The target is a YdhG-like domain-containing protein from Bacillota.

Target sequence: MEKRKWESVQEYLDAADEKEKPYLEKMRALIREELPDAEECISYNMPAYRRKKVLVYFAAGKNHLGFYPTPGPIEHYAEDLKEYHTSKGSVQFPYAKPLPEELIRKMIRYRAEEEK

Starting minibinder sequence: SEEEREEEIHAIAEQILEAMEEGQTEEAMRLLEELYAAAKGSFPSAEEAEELFEKIMQALIEKDYDKLIDLFIQLEEQ

The two are predicted to dock like this:
Amino acid sequence: MEKRKWESVQEYLDAADEKEKPYLEKMRALIREELPDAEECISYNMPAYRRKKVLVYFAAGKNHLGFYPTPGPIEHYAEDLKEYHTSKGSVQFPYAKPLPEELIRKMIRYRAEEEK
Amino acid sequence: SEEEREEEIHAIAEQILEAMEEGQTEEAMRLLEELYAAAKGSFPSAEEAEELFEKIMQALIEKDYDKLIDLFIQLEEQ
Repeated sequence: MEKRKWESVQEYLDAADEKEKPYLEKMRALIREELPDAEECISYNMPAYRRKKVLVYFAAGKNHLGFYPTPGPIEHYAEDLKEYHTSKGSVQFPYAKPLPEELIRKMIRYRAEEEK
Repeated sequence: SEEEREEEIHAIAEQILEAMEEGQTEEAMRLLEELYAAAKGSFPSAEEAEELFEKIMQALIEKDYDKLIDLFIQLEEQ
């Protein structure tokens, strides 16, 4: 992903290269399906989804899609995430593997429930 | 309020990222001091606050923006 200031998630996705774009599009679709009422925006110069506060972020890394659901979902689903590289608030999904769609949906729903 | 604290922390964190992107290392370090002052009261102990801020400092030095953003998100959730 090129380095510049993004004004919208669509602009961010339009700039993606061929290896990044399918993962970005799928993540966007998953989040919009689970959070149809959240505002799509840019925060920390990344795609983000907010209600009162940002619930989740994502961004293209060099060899992975970065997903930032914050610490709660990462801790809760730690066992299911053990094959992935994680930090306290994030997980890396390698472009070499398909996205674990149902797990991602669970993390999004968990985060949304935390911030009800 | 917690909402006001989170907004302040987020705003300073955004300024740090912008300063780093512009090569303004001294400004980024000054803003880190402001961030610490805004956030330290949310931690159970000074030791825990210092530990997280050491990681933030290290990520700044390494220019590891992905890690820095992750740490800022952790900070907001304190």

All structures and binding outcomes here are computed predictions, and none comes from a measurement.

## Design 1: I69L

With I69L in the binder, predicted binding is essentially unchanged from the template, the best design so far and for now the starting sequence. On the binder's fourth helix, I69 packs against target Y44 and M46. Leucine keeps both and reaches target Y68, but binder E6 loses its salt bridge to target K53, and binder D70 its hydrogen bond to target S87. These shifts may offset each other, and the edit is not kept.

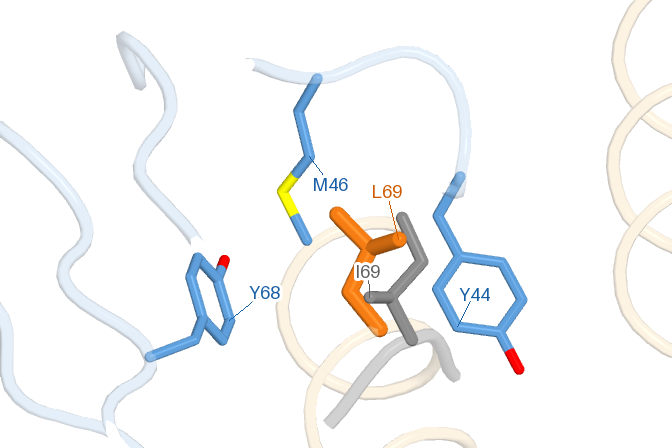
I69L beside target Y44, M46 and Y68, with the old side chain in gray, the new one in orange and target residues in blue. Each close-up shows one of several predicted models, with close polar atoms joined by dashes; the text goes by what most predictions agree on, which may be fewer bonds.

## Design 2: Q74R

Q74R makes the modelled interaction weaker. Q74, also on helix 4, rests against target K88. Arginine still packs there but brings a positive charge close to the lysine's own, so repulsion is a likely cost. Binder I69 also loses touch with target M46. The template stays.

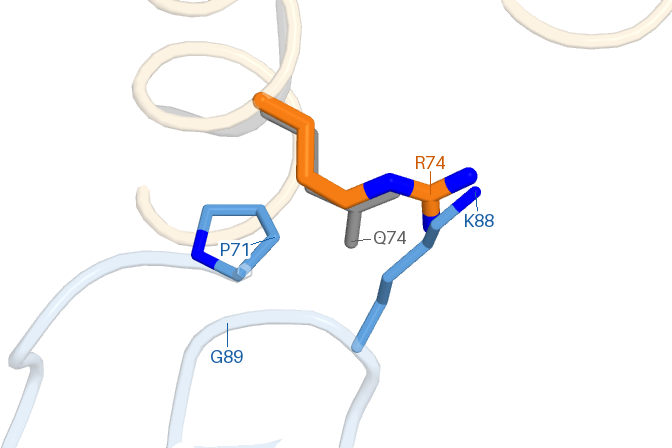
Q74R with target P71, K88 and G89.

## Design 3: E76M

The predicted effect of E76M is negative. From helix 4, glutamate packs against target Y44 and hydrogen-bonds to it, whereas methionine only grazes target Y44 and K53. Binder H10 loses its hydrogen bond to that tyrosine too. A greasy side chain seems a poor substitute for the carboxylate, so E76 remains.

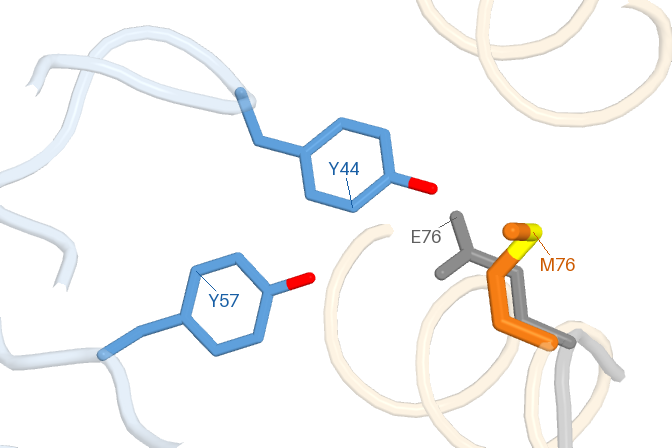
E76M near target Y44 and Y57.

## Design 4: A13E

A13E leaves predicted binding about where it was. A13 sits on helix 1 against target Y44, and glutamate keeps that contact while adding a hydrogen bond. However, binder I73 and E76 stop packing on the tyrosine, and binder E6 loses its salt bridge. The larger side chain appears to trade old contacts for new, and it is not carried forward.

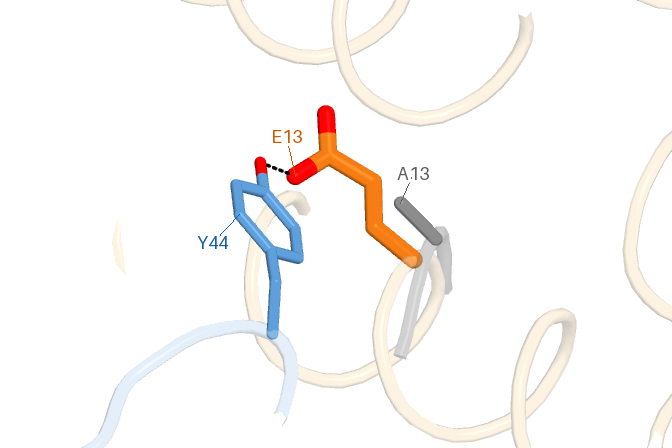
A13E next to target Y44.

## Design 5: Q74H

Predicted binding is reduced by Q74H. Histidine packs against target K88 as glutamine does, but binder E77 no longer rests on target P71. The rigid ring may fit less easily than a flexible chain, although the contacts give little explanation. Glutamine stays.

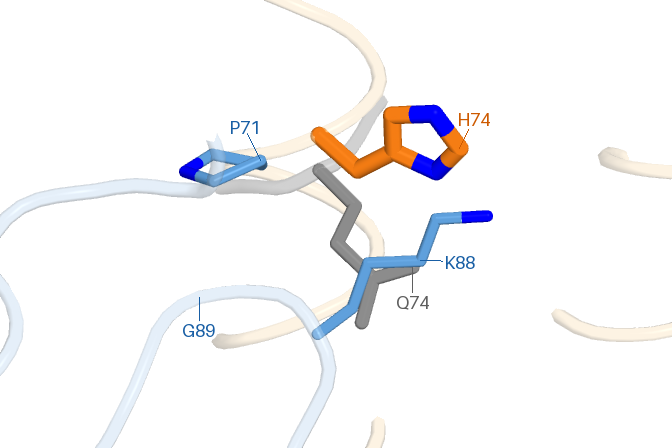
Q74H with target P71, K88 and G89.

## Design 6: L17Q + E76R + E77Y

Under L17Q + E76R + E77Y, the modelled interaction gets much weaker, and no reliable bound arrangement emerges. In the template, L17 on helix 1 packs against target Y44, and E76 hydrogen-bonds to the same residue. E77 on helix 4 forms salt bridges with target K53 and R111 and lies against target T70 and P71. The edits make a hydrophobic contact polar, reverse one charge and remove another. The blame cannot be divided among them, and all are dropped.

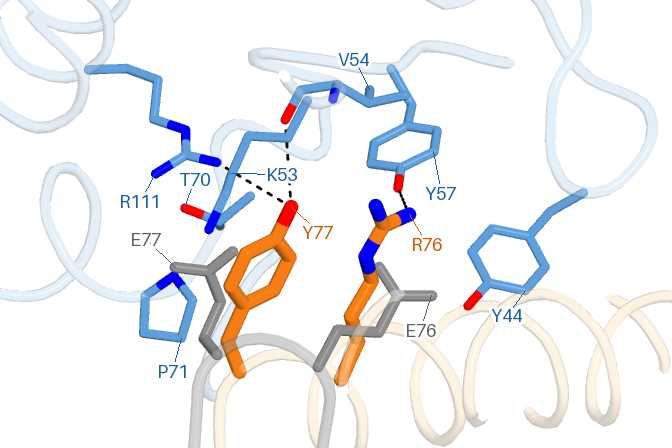
E77Y and E76R with target Y44, K53, V54, Y57, T70, P71 and R111.

## Design 7: E76K

For E76K, the predicted effect is negative. Lysine cannot accept a hydrogen bond as glutamate can, and it merely brushes target Y44 and Y57. Binder D66 gains a hydrogen bond to target H64, but binder E6, H10 and I69 lose contacts with target K53, S43 and Y44, respectively. As with methionine, losing the bond from position 76 to the tyrosine is a plausible cause. The template is retained.

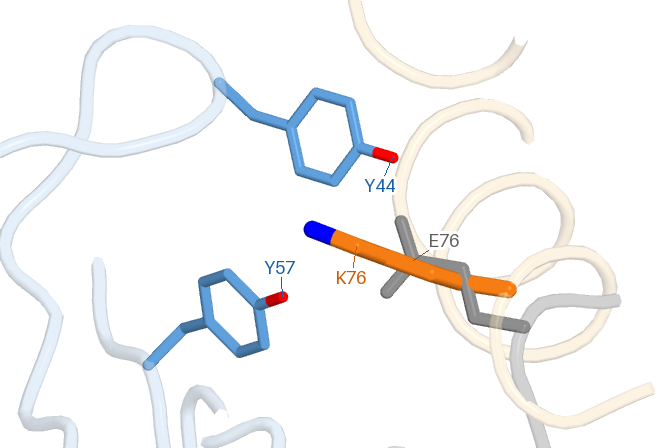
E76K near target Y44 and Y57.

## Design 8: F72Q

F72Q reduces predicted binding sharply. F72 on helix 4 packs against target Y44, and with glutamine in its place the complex cannot be modelled with confidence. The tyrosine probably needs a hydrophobic neighbor here, which a polar amide does not provide. The edit is discarded.

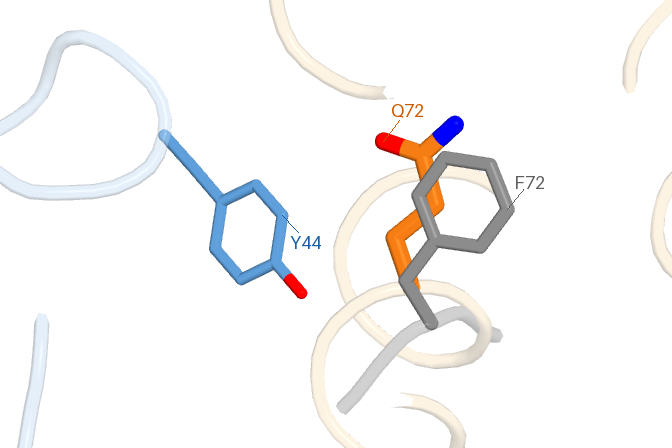
F72Q beside target Y44.

## Design 9: I69M

The modelled interaction gets weaker with I69M. Methionine touches target M46 and Y68 but gives up Y44, which both isoleucine and leucine reach. Binder E6, D70 and E77 also lose contacts with target K53, S87 and P71, respectively. A branched side chain may hold against the tyrosine better than a long, flexible one. Isoleucine stays.

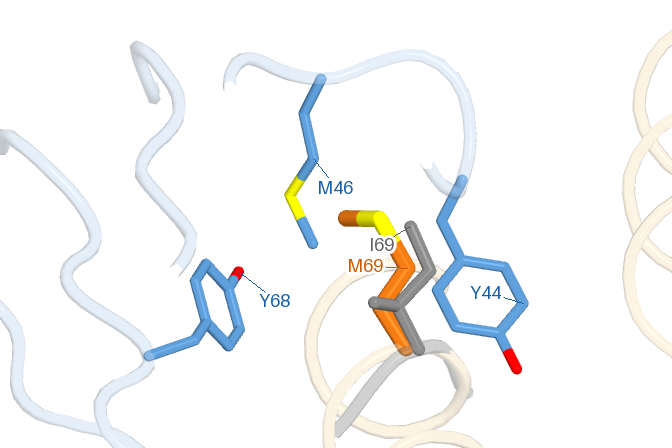
I69M with target Y44, M46 and Y68.

## Design 10: E77D

E77D has a roughly neutral predicted effect. The shorter aspartate keeps the packing on target P71 but loses T70 and the salt bridges to target K53 and R111. It also no longer sits close to the like charge of target E115. That relief may balance the losses, or the salt bridges may simply contribute little. The template keeps E77.

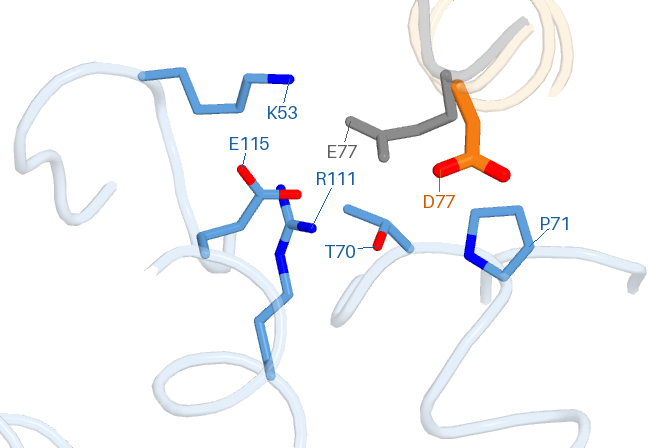
E77D among target K53, T70, P71, R111 and E115.

## Design 11: D66P

With D66P, predicted binding is improved. D66, early in helix 4, only skims target H64 and Y68. Proline skims Y68 alone, and binder I69 loses its packing on target M46, so the contacts do not explain the gain. Proline can suit the first turn of a helix and may steady the binder's shape. This design becomes the template.

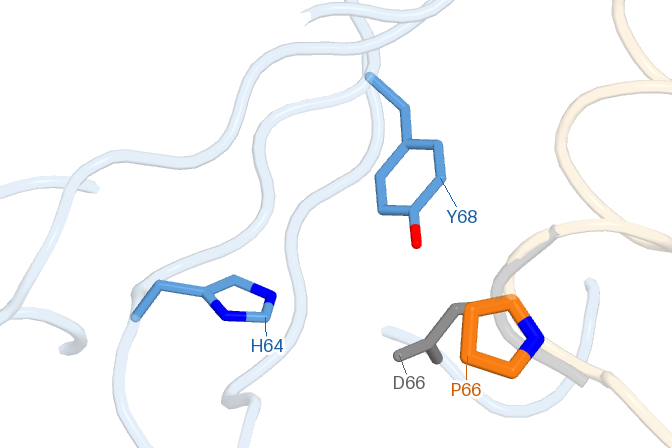
D66P near target H64 and Y68.

## Design 12: D70Y

The predicted effect of D70Y is strongly negative. D70 on helix 4 hydrogen-bonds to target S87 and the backbone of target G89, both in a loop. With tyrosine, no dependable binding geometry is found. A small carboxylate suits close approach to a loop's hydrogen-bond donors, while a bulky ring probably breaks those bonds and crowds the site. D70 is kept.

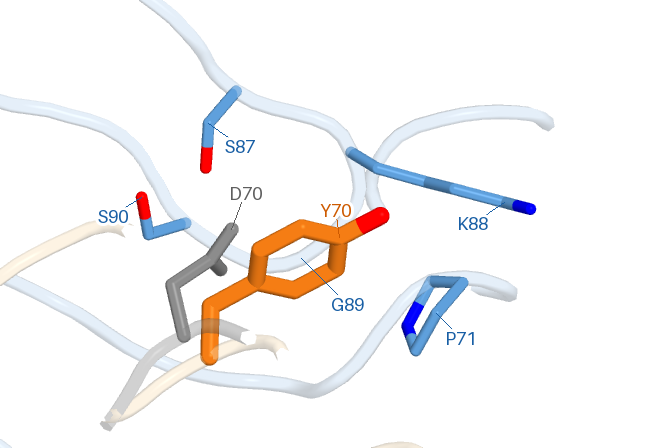
D70Y with target P71, S87, K88, G89 and S90.

## Design 13: A13I + E21Q + I69L

Together, A13I + E21Q + I69L make the modelled interaction weaker. I13 packs on target Y44 as alanine does. On helix 1, Q21 hydrogen-bonds to the backbone of target R4, where E21 has no lasting partner. L69 keeps target Y44 and adds M46. Meanwhile, binder F72 loses its packing on the tyrosine, and binder D70 swaps target S87 for S90.

I69L alone was neutral on the earlier template. One possibility is that extra bulk at position 13 displaces F72, but this design cannot isolate a cause. None of the edits is kept.

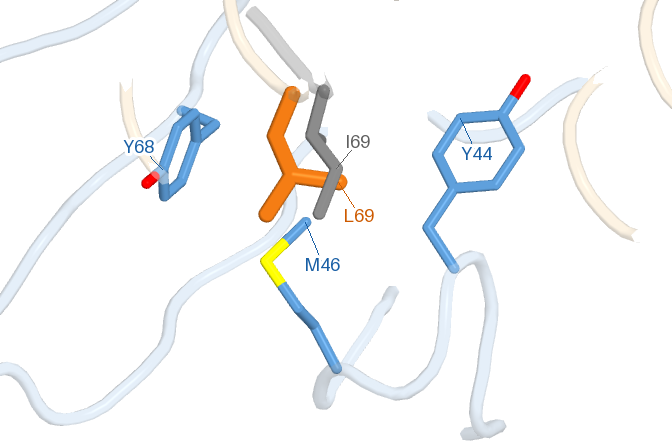
I69L with target Y44, M46 and Y68.

## Design 14: Q74E

Predicted binding is about the same after Q74E. Glutamate keeps the packing on target K88 and adds a salt bridge to it. Binder E3 also pairs with target K52, while binder D70 trades the backbone of target G89 for S90. Exposed salt bridges often yield little because water competes for both charges, which may be why the added pairs bring no clear gain. The template keeps Q74.

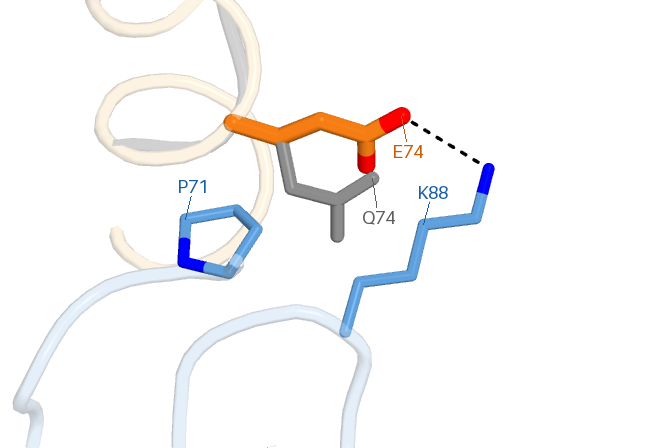
Q74E beside target P71 and K88.

## Design 15: E76S

E76S reduces predicted binding. Serine is polar but apparently too short to reach target Y44, and it makes only a faint contact with target K53. Binder I69 regains target M46, which does not make up the difference. Taken with methionine and lysine, this suggests that position 76 needs both reach and a good hydrogen-bond acceptor. Glutamate stays.

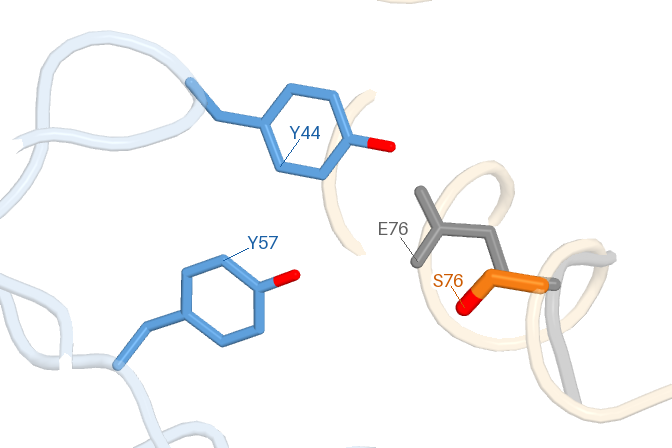
E76S near target Y44 and Y57.

## Design 16: L17V

The modelled interaction gets stronger with L17V. Valine packs against target Y44 just as leucine does. Elsewhere, binder I69 picks up target M46, and binder H10 loses its hydrogen bond to the tyrosine. The helices may settle a little differently, but the contacts offer no clear reason for the gain. The edit joins D66P in the template.

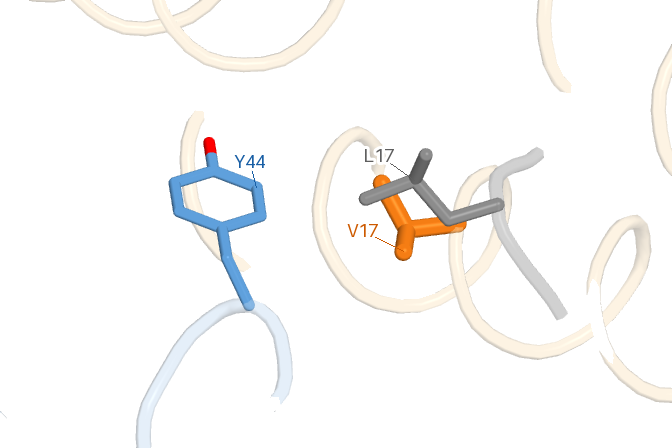
L17V against target Y44.

## Design 17: V17F

V17F has a positive predicted effect. Phenylalanine keeps the contact with target Y44 and extends to the neighboring N45, while binder I69 gains packing on target Y68. The broad ring probably covers more of this target loop. Since both smaller valine and larger phenylalanine outdo leucine, fit seems to matter more than size alone. F17 is carried forward.

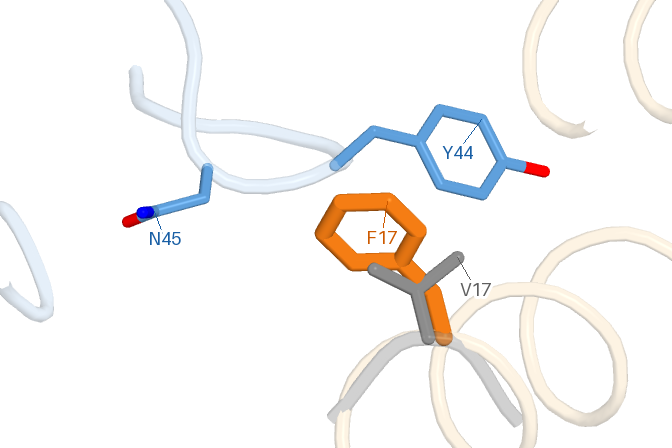
V17F with target Y44 and N45.

## Design 18: E33K + Y65R + F72L

Predicted binding is improved by E33K + Y65R + F72L. Position 33, on helix 2, has no steady contact with the target before or after. On helix 4, R65 lightly touches target Y44 and N45, where Y65 has no regular partner, and L72 takes over the packing of F72 on the tyrosine. Binder I73 gains packing there too, while binder E6 loses its salt bridge and H10 loses contacts with target S43 and Y44.

No edit can be credited individually, but in this setting position 72 evidently does not need an aromatic ring. All of the edits are kept.

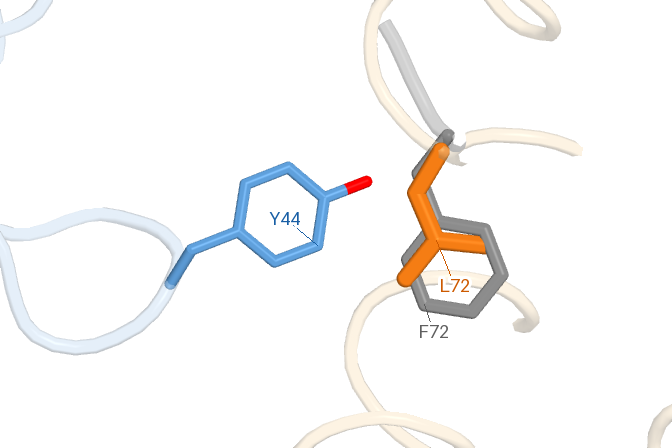
F72L beside target Y44.

## The resulting binder

Design 18 is the best overall. It carries L17F + E33K + Y65R + D66P + F72L, its interface is modelled with confidence, and its predicted binding is greatly improved over the start.

Final sequence: SEEEREEEIHAIAEQIFEAMEEGQTEEAMRLLKELYAAAKGSFPSAEEAEELFEKIMQALIEKDRPKLIDLLIQLEEQ

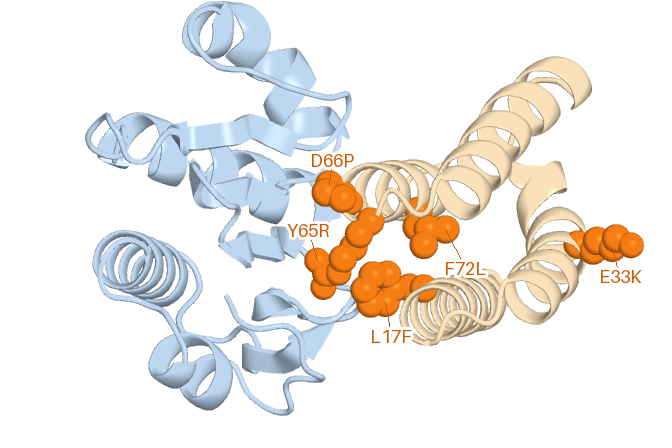
The whole final complex, with the target in pale blue, the binder in pale orange and side chains that differ from the start as orange spheres.

## What the predictions favor

The predictions favor a binder that surrounds target Y44 with helices 1 and 4. Binder A13, F17, I69, L72 and I73 supply the hydrophobic packing, with I69 also reaching target M46 and Y68, and I73 reaching target Y57, Y68 and T70. Phenylalanine does best of the residues tried at 17. Position 69 suits isoleucine or leucine over methionine, position 72 needs to stay hydrophobic, and enlarging 13 brings no predicted gain.

Among the binder's polar residues, the predictions favor E76 for its hydrogen bond to target Y44, and D70 for its bonds to target S87 and G89. Binder E14 also bonds to target S43 and the Y44 backbone, though it is never varied. Position 77 accepts glutamate or aspartate, and 74 accepts glutamine or glutamate beside target K88. Proline is favored at 66 despite making little contact.

The changes to avoid, according to the predictions, are arginine or histidine at 74, replacements at 76 that lose the bond to the tyrosine, and above all a polar glutamine at 72 or a bulky tyrosine at 70.